# Fitting a nanobody to a DUF669 protein, swap by swap

How do you grip a surface that mixes flexible, charged lysines with aromatic rings and small polar groups? Covering the rings sheds water favorably, but any polar group buried along with them needs a new partner. That is the problem posed by this site on a DUF669 domain-containing protein from an Armatimonadota bacterium.

The target, possibly one domain of the full protein: MAMILTIQSTEPLPTGEYRVKLVELTTVDGKYGEQLRWKLEVAQGEYAGRTLTAFCSPSGNPASKCVRWVSALIGRPLQAGEQVDLATLVGKEARAVVIVKATPEGREVNSVQELLPLRPRPAREDATLLDD

The starting nanobody: QVQLQESGGGLVQAGGSLRLSCAASEHIPGINYMGWFRQAPGKEREFVAAIDGDGVNTYYADSVKGRFTISRDNAKRTQYLQMSSLKPEDTAVYYCAAELDYDGGPYESDYDYWGQGTQVTVSS

Here is the predicted structure of the unmutated complex.
């Protein structure tokens, strides 16, 4: 068995839209209370396997980032009174709008701006267009 | 480069009201929080209020709960702090701040962008 060490890239992903899979969703303590930490993995293309982290407050408000991102992963709008077991979201996919931006110190970083539901597919499954 | 600009400060009598505004010089994508802080002479800067980037959840220091309201106008890229029932203890320089949301970013860190501050003076 070969022991292989892969040197990971520290460059941010180029600004673009990526098909991602939710690989982890955990509760963390934030500065103003509980937050959800989303860990997303690029599912295909040149950057497949790269991960991105984002956060939101756990809010049931329909306008919230939390509800919008749950809705994107499920692939449909959520209804008033609906309950979602967040653990069931792991493994679901969405389109991530990812940008590169600079911190005040000038370091380039990624930010996940939004999650969107997957587009309706043509008769052939071919998601490479999302990476182009 | 992003600049935050506060306005609306001034002199007001105790029991009065003021509304502070904070405008960004350009769109800031990926805001985790917009916030207000204040610093009285000889004291450390303290948290006053925050609103998350989608404008949904708000947070307040105990000393201002029920008297101050933070809000955002997404169309104008402006946040506001409505201050009511003002007390002399609210006298301070008020600072607007923005915290970015980014991969590997510190959800427990300080804010990334700060305004220059606006003076609020509450006379008895």
């Amino acid at each position: 068995m070969a022991m292989i060490l892969t040197i990971q890239s520290t460059e941010p992903l180029p600004t673009g839209e990526y098909r991602v899979k939710l690989v982890e969703l955990t509760t963390v303590d934030g500065k103003y209370g509980e937050q959800l930490r989303w860990k997303l993995e690029v599912a295909q293309g040149e950057y497949a396997g790269r991960t991105l982290t984002a956060f939101c407050s756990p809010s049931g408000n329909p306008a919230s980032k939390c509800v919008r991102w749950v809705s994107a992963l499920i692939g449909r709008p959520l209804q008033a009174g609906e309950q979602v077991d967040l653990a069931t979201l792991v493994g679901k996919e969405a389109r991530a709008v990812v940008i590169v931006k600079a911190t005040p110190e000038g370091r380039e970083v990624n930010s996940v701006q939004e999650l969107l539901p997957l587009r309706p597919r043509p008769a052939r499954e071919d998601a490479t267009l999302l990476d182009d | 480069q992003v600049q935050l600009q506060e306005s609306g400060g001034g002199l007001v009598q105790a029991g009065g009201s003021l509304r502070l505004s904070c405008a960004a010089s350009e769109h800031i994508p990926g805001i985790n929080y917009m916030g207000w802080f204040r610093q009285a002479p000889g004291k450390e800067r303290e948290f006053v209020a925050a609103i998350d980037g989608d404008g949904v959840n708000t947070y307040y220091a105990d000393s201002v709960k029920g008297r101050f309201t933070i809000s955002r106008d997404n169309a104008k890229r402006t946040q506001y702090l409505q201050m009511s029932s003002l007390k002399p203890e609210d006298t301070a320089v008020y600072y607007c701040a923005a915290e970015l949301d980014y991969d590997g970013g510190p959800y427990e860190s300080d804010y990334d962008y700060w305004g220059q501050g606006t003076q609020v003076t509450v006379s008895s």

All structures and effects described here are model predictions, untested by experiment. Each design modifies the parent sequence, meaning the best one so far. Numbering runs sequentially along each chain, without an antibody scheme, and residues belong to the nanobody unless marked as the target's.

## Y33F

Y33F in CDR1 leaves predicted binding about the same. Y33 rests against target K31 and Y32 and hydrogen-bonds to target Q35. Phenylalanine loses that bond but touches target Y32 and Q35, suggesting that the hydroxyl is dispensable. The parent sequence keeps tyrosine.

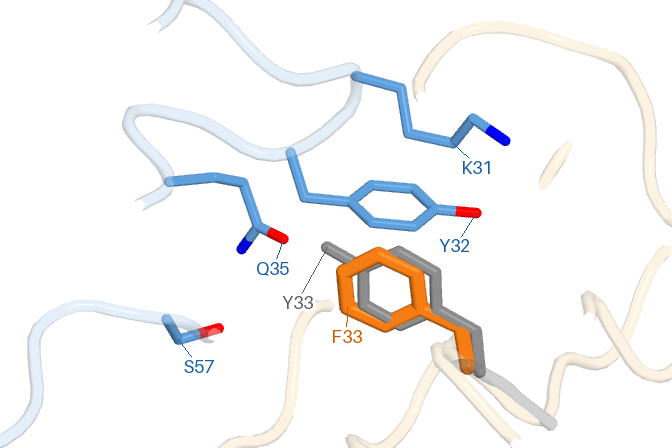
Y33F near target K31, Y32 and Q35, with the old side chain gray, the new one orange and target residues blue. Each close-up shows one of several predicted models, with close polar atoms joined by dashes; only those that persist from model to model count as bonds in the text.

## Y102Q

The CDR3 swap Y102Q is predicted to bind worse and is dropped. The tyrosine lies against target T103 and V109. Glutamine keeps the latter contact and hydrogen-bonds to target K101, while P29 and Y113 each lose a contact elsewhere. A new polar bond apparently cannot replace the ring's broad surface.

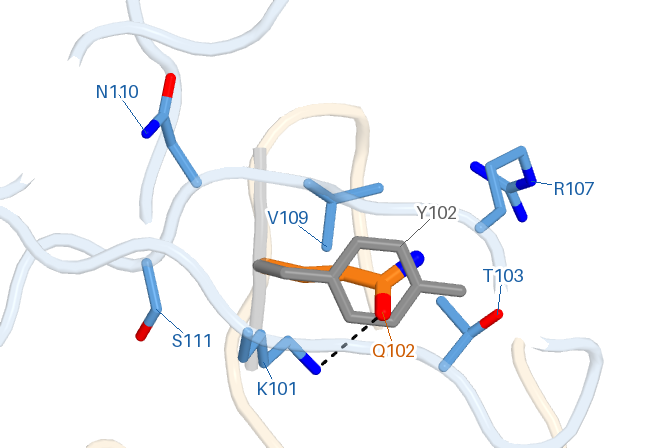
Y102Q beside target K101, T103 and V109.

## Y111E and D112W

With Y111E and D112W in CDR3, predicted binding is much weaker. Y111 both packs against and hydrogen-bonds to target Y32. Glutamate instead pairs with target R107, close to the like charge of target E105. Position 112 moves from target P104 to target Y32, and both E99 and S109 lose their bonds to target K31. Either swap could be responsible, and neither is kept.

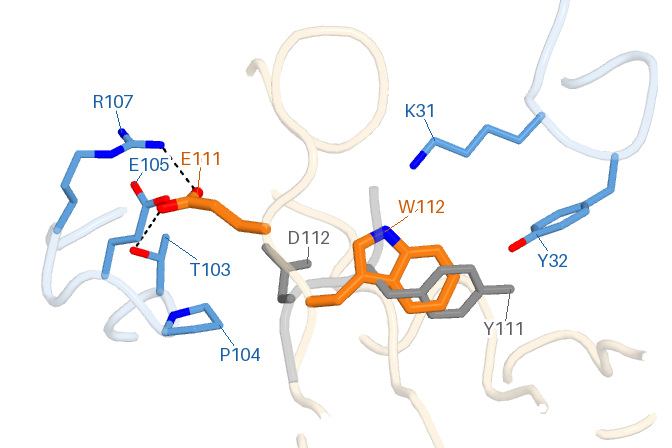
Y111E and D112W near target Y32, P104, E105 and R107, with the old binder laid onto the new pose.

## V56S and Y59M

Combining V56S and Y59M in CDR2 is expected to reduce affinity sharply. In the parent sequence, which stays, V56 nestles against target N61, A63 and S64, while Y59 touches target Y32 and hydrogen-bonds to target S57. The variant cannot be placed reliably, so lost packing is only a plausible explanation.

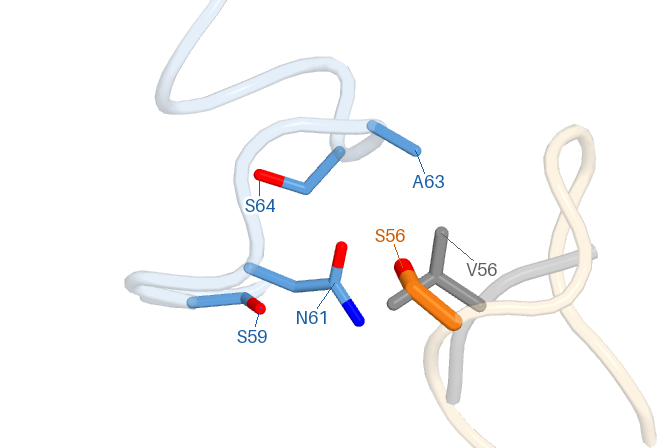
V56S laid onto the earlier design's pose, near target N61, A63 and S64.

## Y59D

Y59D alone gives weaker predicted binding and is set aside. Aspartate still touches target Y32 but no longer bonds to target S57. D52 picks up a bond to that serine amid other gains and losses in CDR1 and CDR2. Tyrosine's reach may matter because it engages both target residues at once.

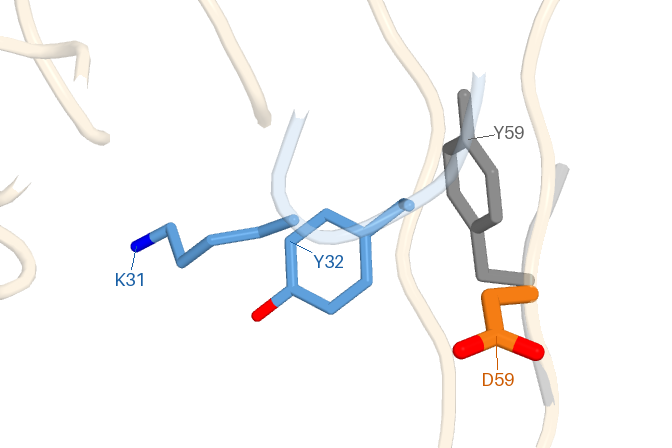
Y59D near target K31 and Y32, with the old binder laid onto the new pose.

## L100D

Predicted affinity is essentially unchanged by L100D in CDR3. Leucine leans on target K101, and aspartate keeps that contact while adding a salt bridge. The cost of stripping water from the charges may cancel their attraction. Leucine stays.

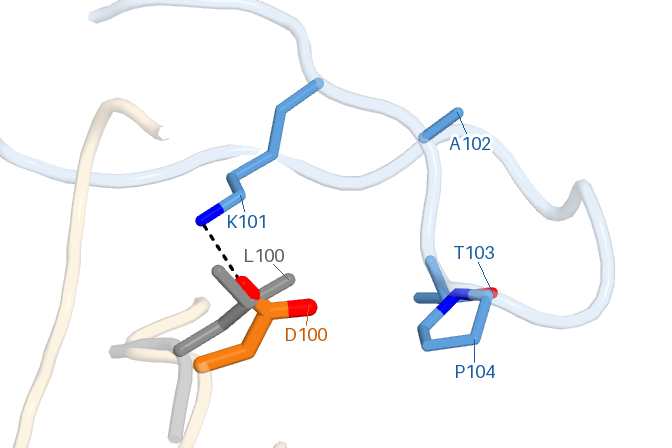
L100D alongside target K101 through P104.

## N57S

The CDR2 swap N57S is predicted to bind better and joins the parent sequence. Both side chains only graze target S57 and S59. The gains lie nearby, where D52 now hydrogen-bonds to target S57 and D54 rests against target K65. The smaller residue may let the loop settle more closely.

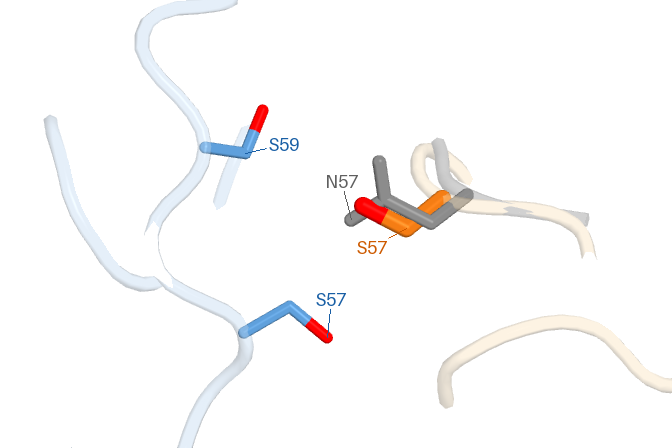
The nanobody's N57S swap opposite target S57 and S59.

## A50P

A50P in CDR2 makes predicted binding far weaker, so alanine stays. Its methyl group sits against target Y32, whereas the proline variant has no dependable pose. Proline restricts the backbone and removes an amide hydrogen, which could distort this part of the binding surface.

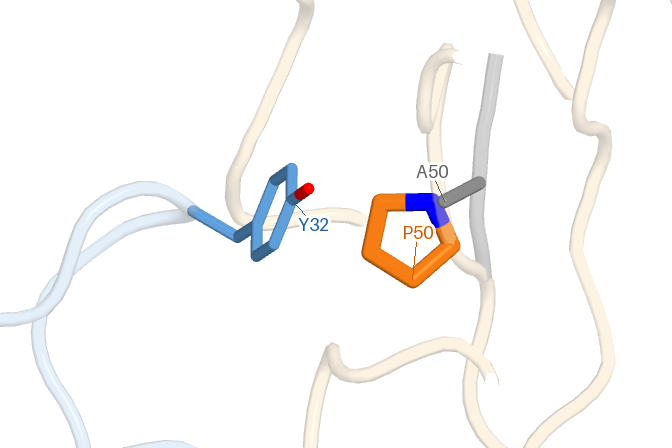
A50P next to target Y32.

## D52N and Y59F

Together, the CDR2 swaps D52N and Y59F are expected to reduce affinity and are discarded. Asparagine preserves the bond from position 52 to target S57. Phenylalanine still meets target Y32 but cannot bond to the serine. As with Y59D, this points to the tyrosine hydroxyl, although losing the charge of D52 may also contribute.

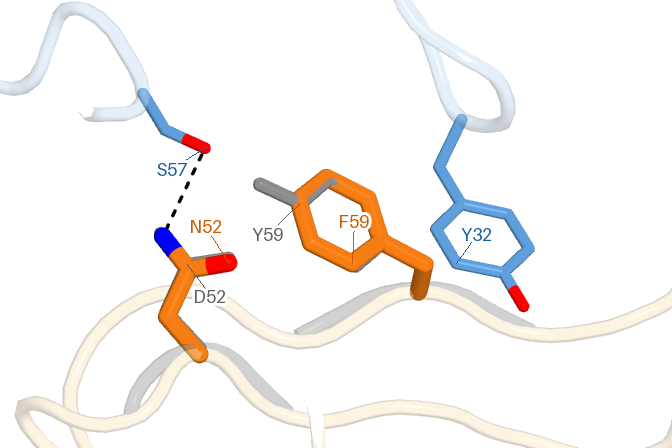
Y59F and D52N with target Y32 and S57.

## P106N and Y107V

Predicted binding is stronger with P106N and Y107V in CDR3, and both carry forward. Neither old residue makes steady contact in the parent sequence, although Y107 does in the starting design. Now V107 fits against target V28, G30, Q35 and F55, N106 brushes target F55, and D103 gains a hydrogen bond to target T53. Compact valine may suit this patch, removing proline may free the loop, or both.

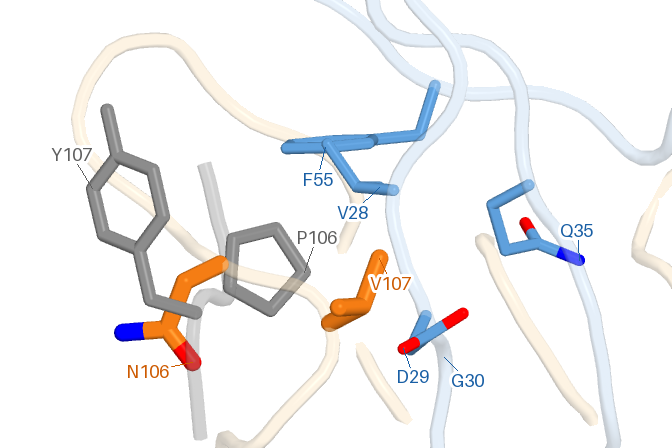
Y107V and P106N near target V28, G30, Q35 and F55, with the old binder laid onto the new pose.

## S109F

The design carrying S109F in CDR3 is predicted to bind worse. Both residues make the same backbone hydrogen bond to target K31, so the contacts do not explain the difference. Serine is retained.

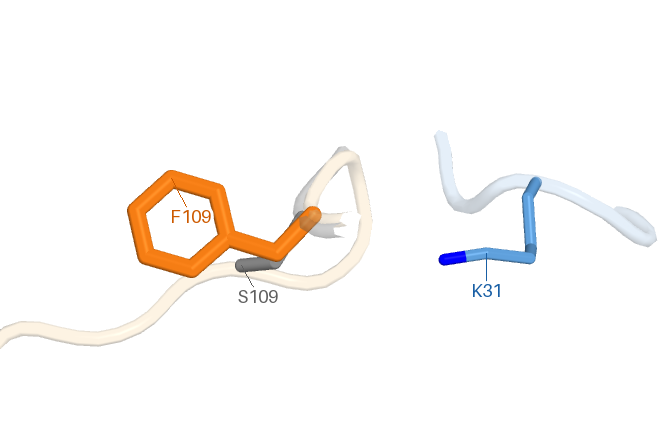
S109F beside target K31.

## D101Q and D112E

A large drop in predicted affinity follows D101Q and D112E in CDR3. Glutamine replaces the salt bridge to target K65 with a hydrogen bond and adds contacts with target A54 and F55. Position 112 still touches target P104. Elsewhere, D54 gains a salt bridge to target R68, while Y33, D52 and D103 each lose a contact. The missing charge at 101 is a reasonable suspect, though this pair cannot isolate it. Neither swap is kept.

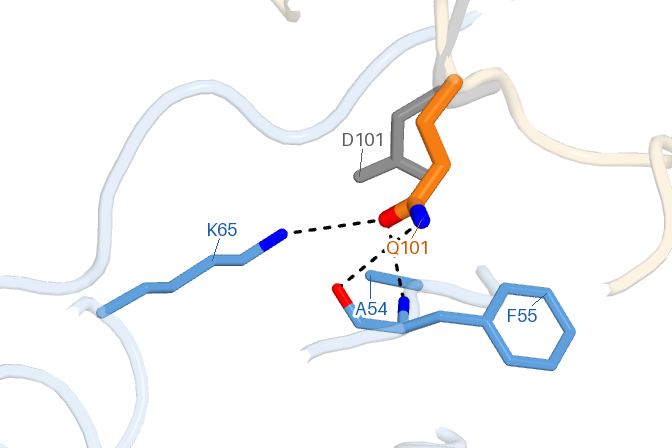
D101Q among target A54, F55 and K65.

## E99S and Y102N

The CDR3 pair E99S and Y102N is predicted to bind far worse, leaving the parent sequence unchanged. E99 forms a salt bridge with target K31, and Y102 covers target T103 and V109. Shortening both plausibly removes two anchors, but the variant's placement is too uncertain to show new contacts.

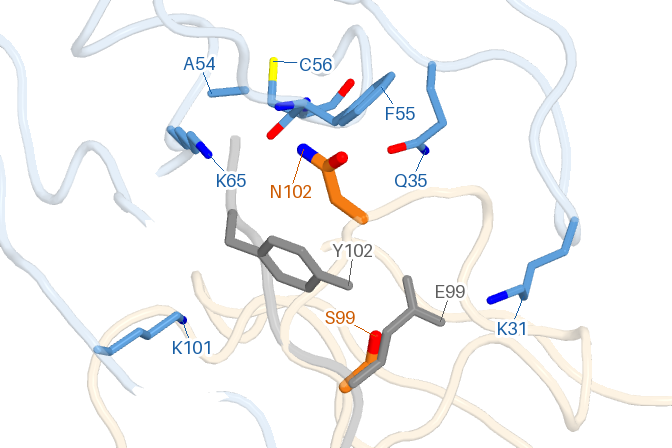
Y102N and E99S laid onto the earlier design's pose, with target K31, F55, K65 and K101.

## N32H and G105N

N32H in CDR1 with G105N in CDR3 is expected to enhance affinity, and both are adopted. Where N32 only skims target Q35 and F55, histidine hydrogen-bonds to the first and packs against the second. Position 105 has only glancing contact with target F55 either way. Histidine's polar ring seems suited to this mixed patch, but neither swap is tested alone.

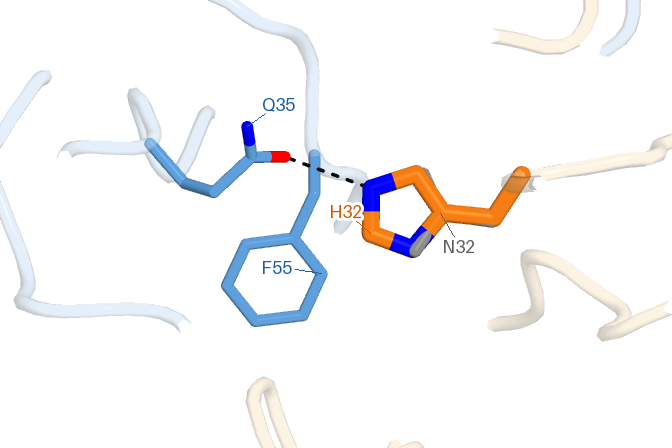
N32H facing target Q35 and F55.

## D101T and Y111N

With D101T and Y111N in CDR3, predicted binding is weaker, and the pair is dropped. Threonine keeps the backbone bond to target S111 but loses the contact with target A54 and the salt bridge to target K65. Asparagine gives up target Y32 and scarcely reaches target K31. Two CDR1 contacts also disappear. Both swaps repeat losses seen earlier at these positions, so either could account for the result.

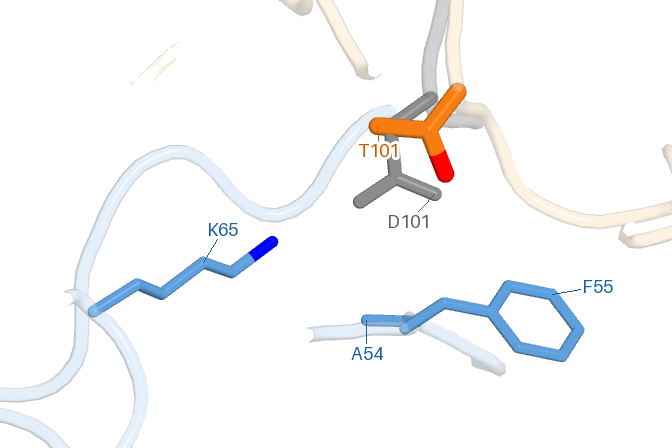
D101T near target A54, F55 and K65.

## The resulting nanobody

The best design carries N32H, N57S, G105N, P106N and Y107V. It is predicted to bind far better than the start, with a confidently modelled interface.

Its sequence: QVQLQESGGGLVQAGGSLRLSCAASEHIPGIHYMGWFRQAPGKEREFVAAIDGDGVSTYYADSVKGRFTISRDNAKRTQYLQMSSLKPEDTAVYYCAAELDYDGNNVESDYDYWGQGTQVTVSS

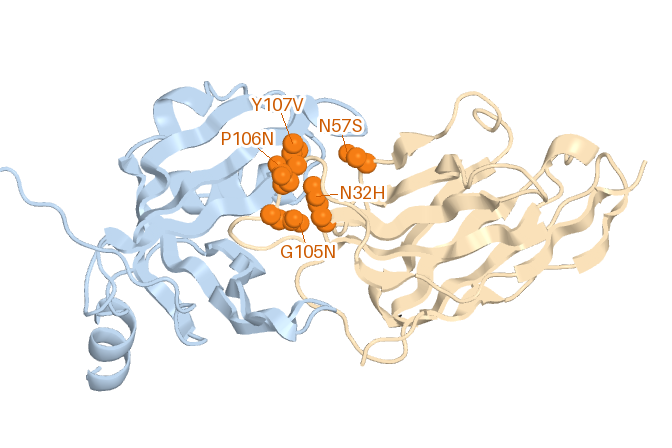
The final complex, with the target pale blue, the binder pale orange and side chains that differ from the start as orange spheres.

## What this target wants

The predictions favor acidic side chains opposite two target lysines, with E99 meeting target K31 and D101 meeting target K65, although the evidence comes from paired swaps. Another salt bridge at position 100 brings no clear benefit.

They also favor surrounding target Y32 with Y33, F47, A50, Y59 and Y111, and laying Y102 over target T103 and V109. Phenylalanine suffices at 33, whereas 59 and 111 appear to suit a ring that also hydrogen-bonds. Near target Q35 and F55, the preferred design has a polar ring at 32 and a compact hydrophobic residue at 107. Small serine is favored at 57, near the hydrogen bonds made by D52 and D54.

The models argue against proline at 50, phenylalanine at 109, neutralizing 99 or 101, and trading the tyrosines at 59, 102 or 111 for smaller polar residues.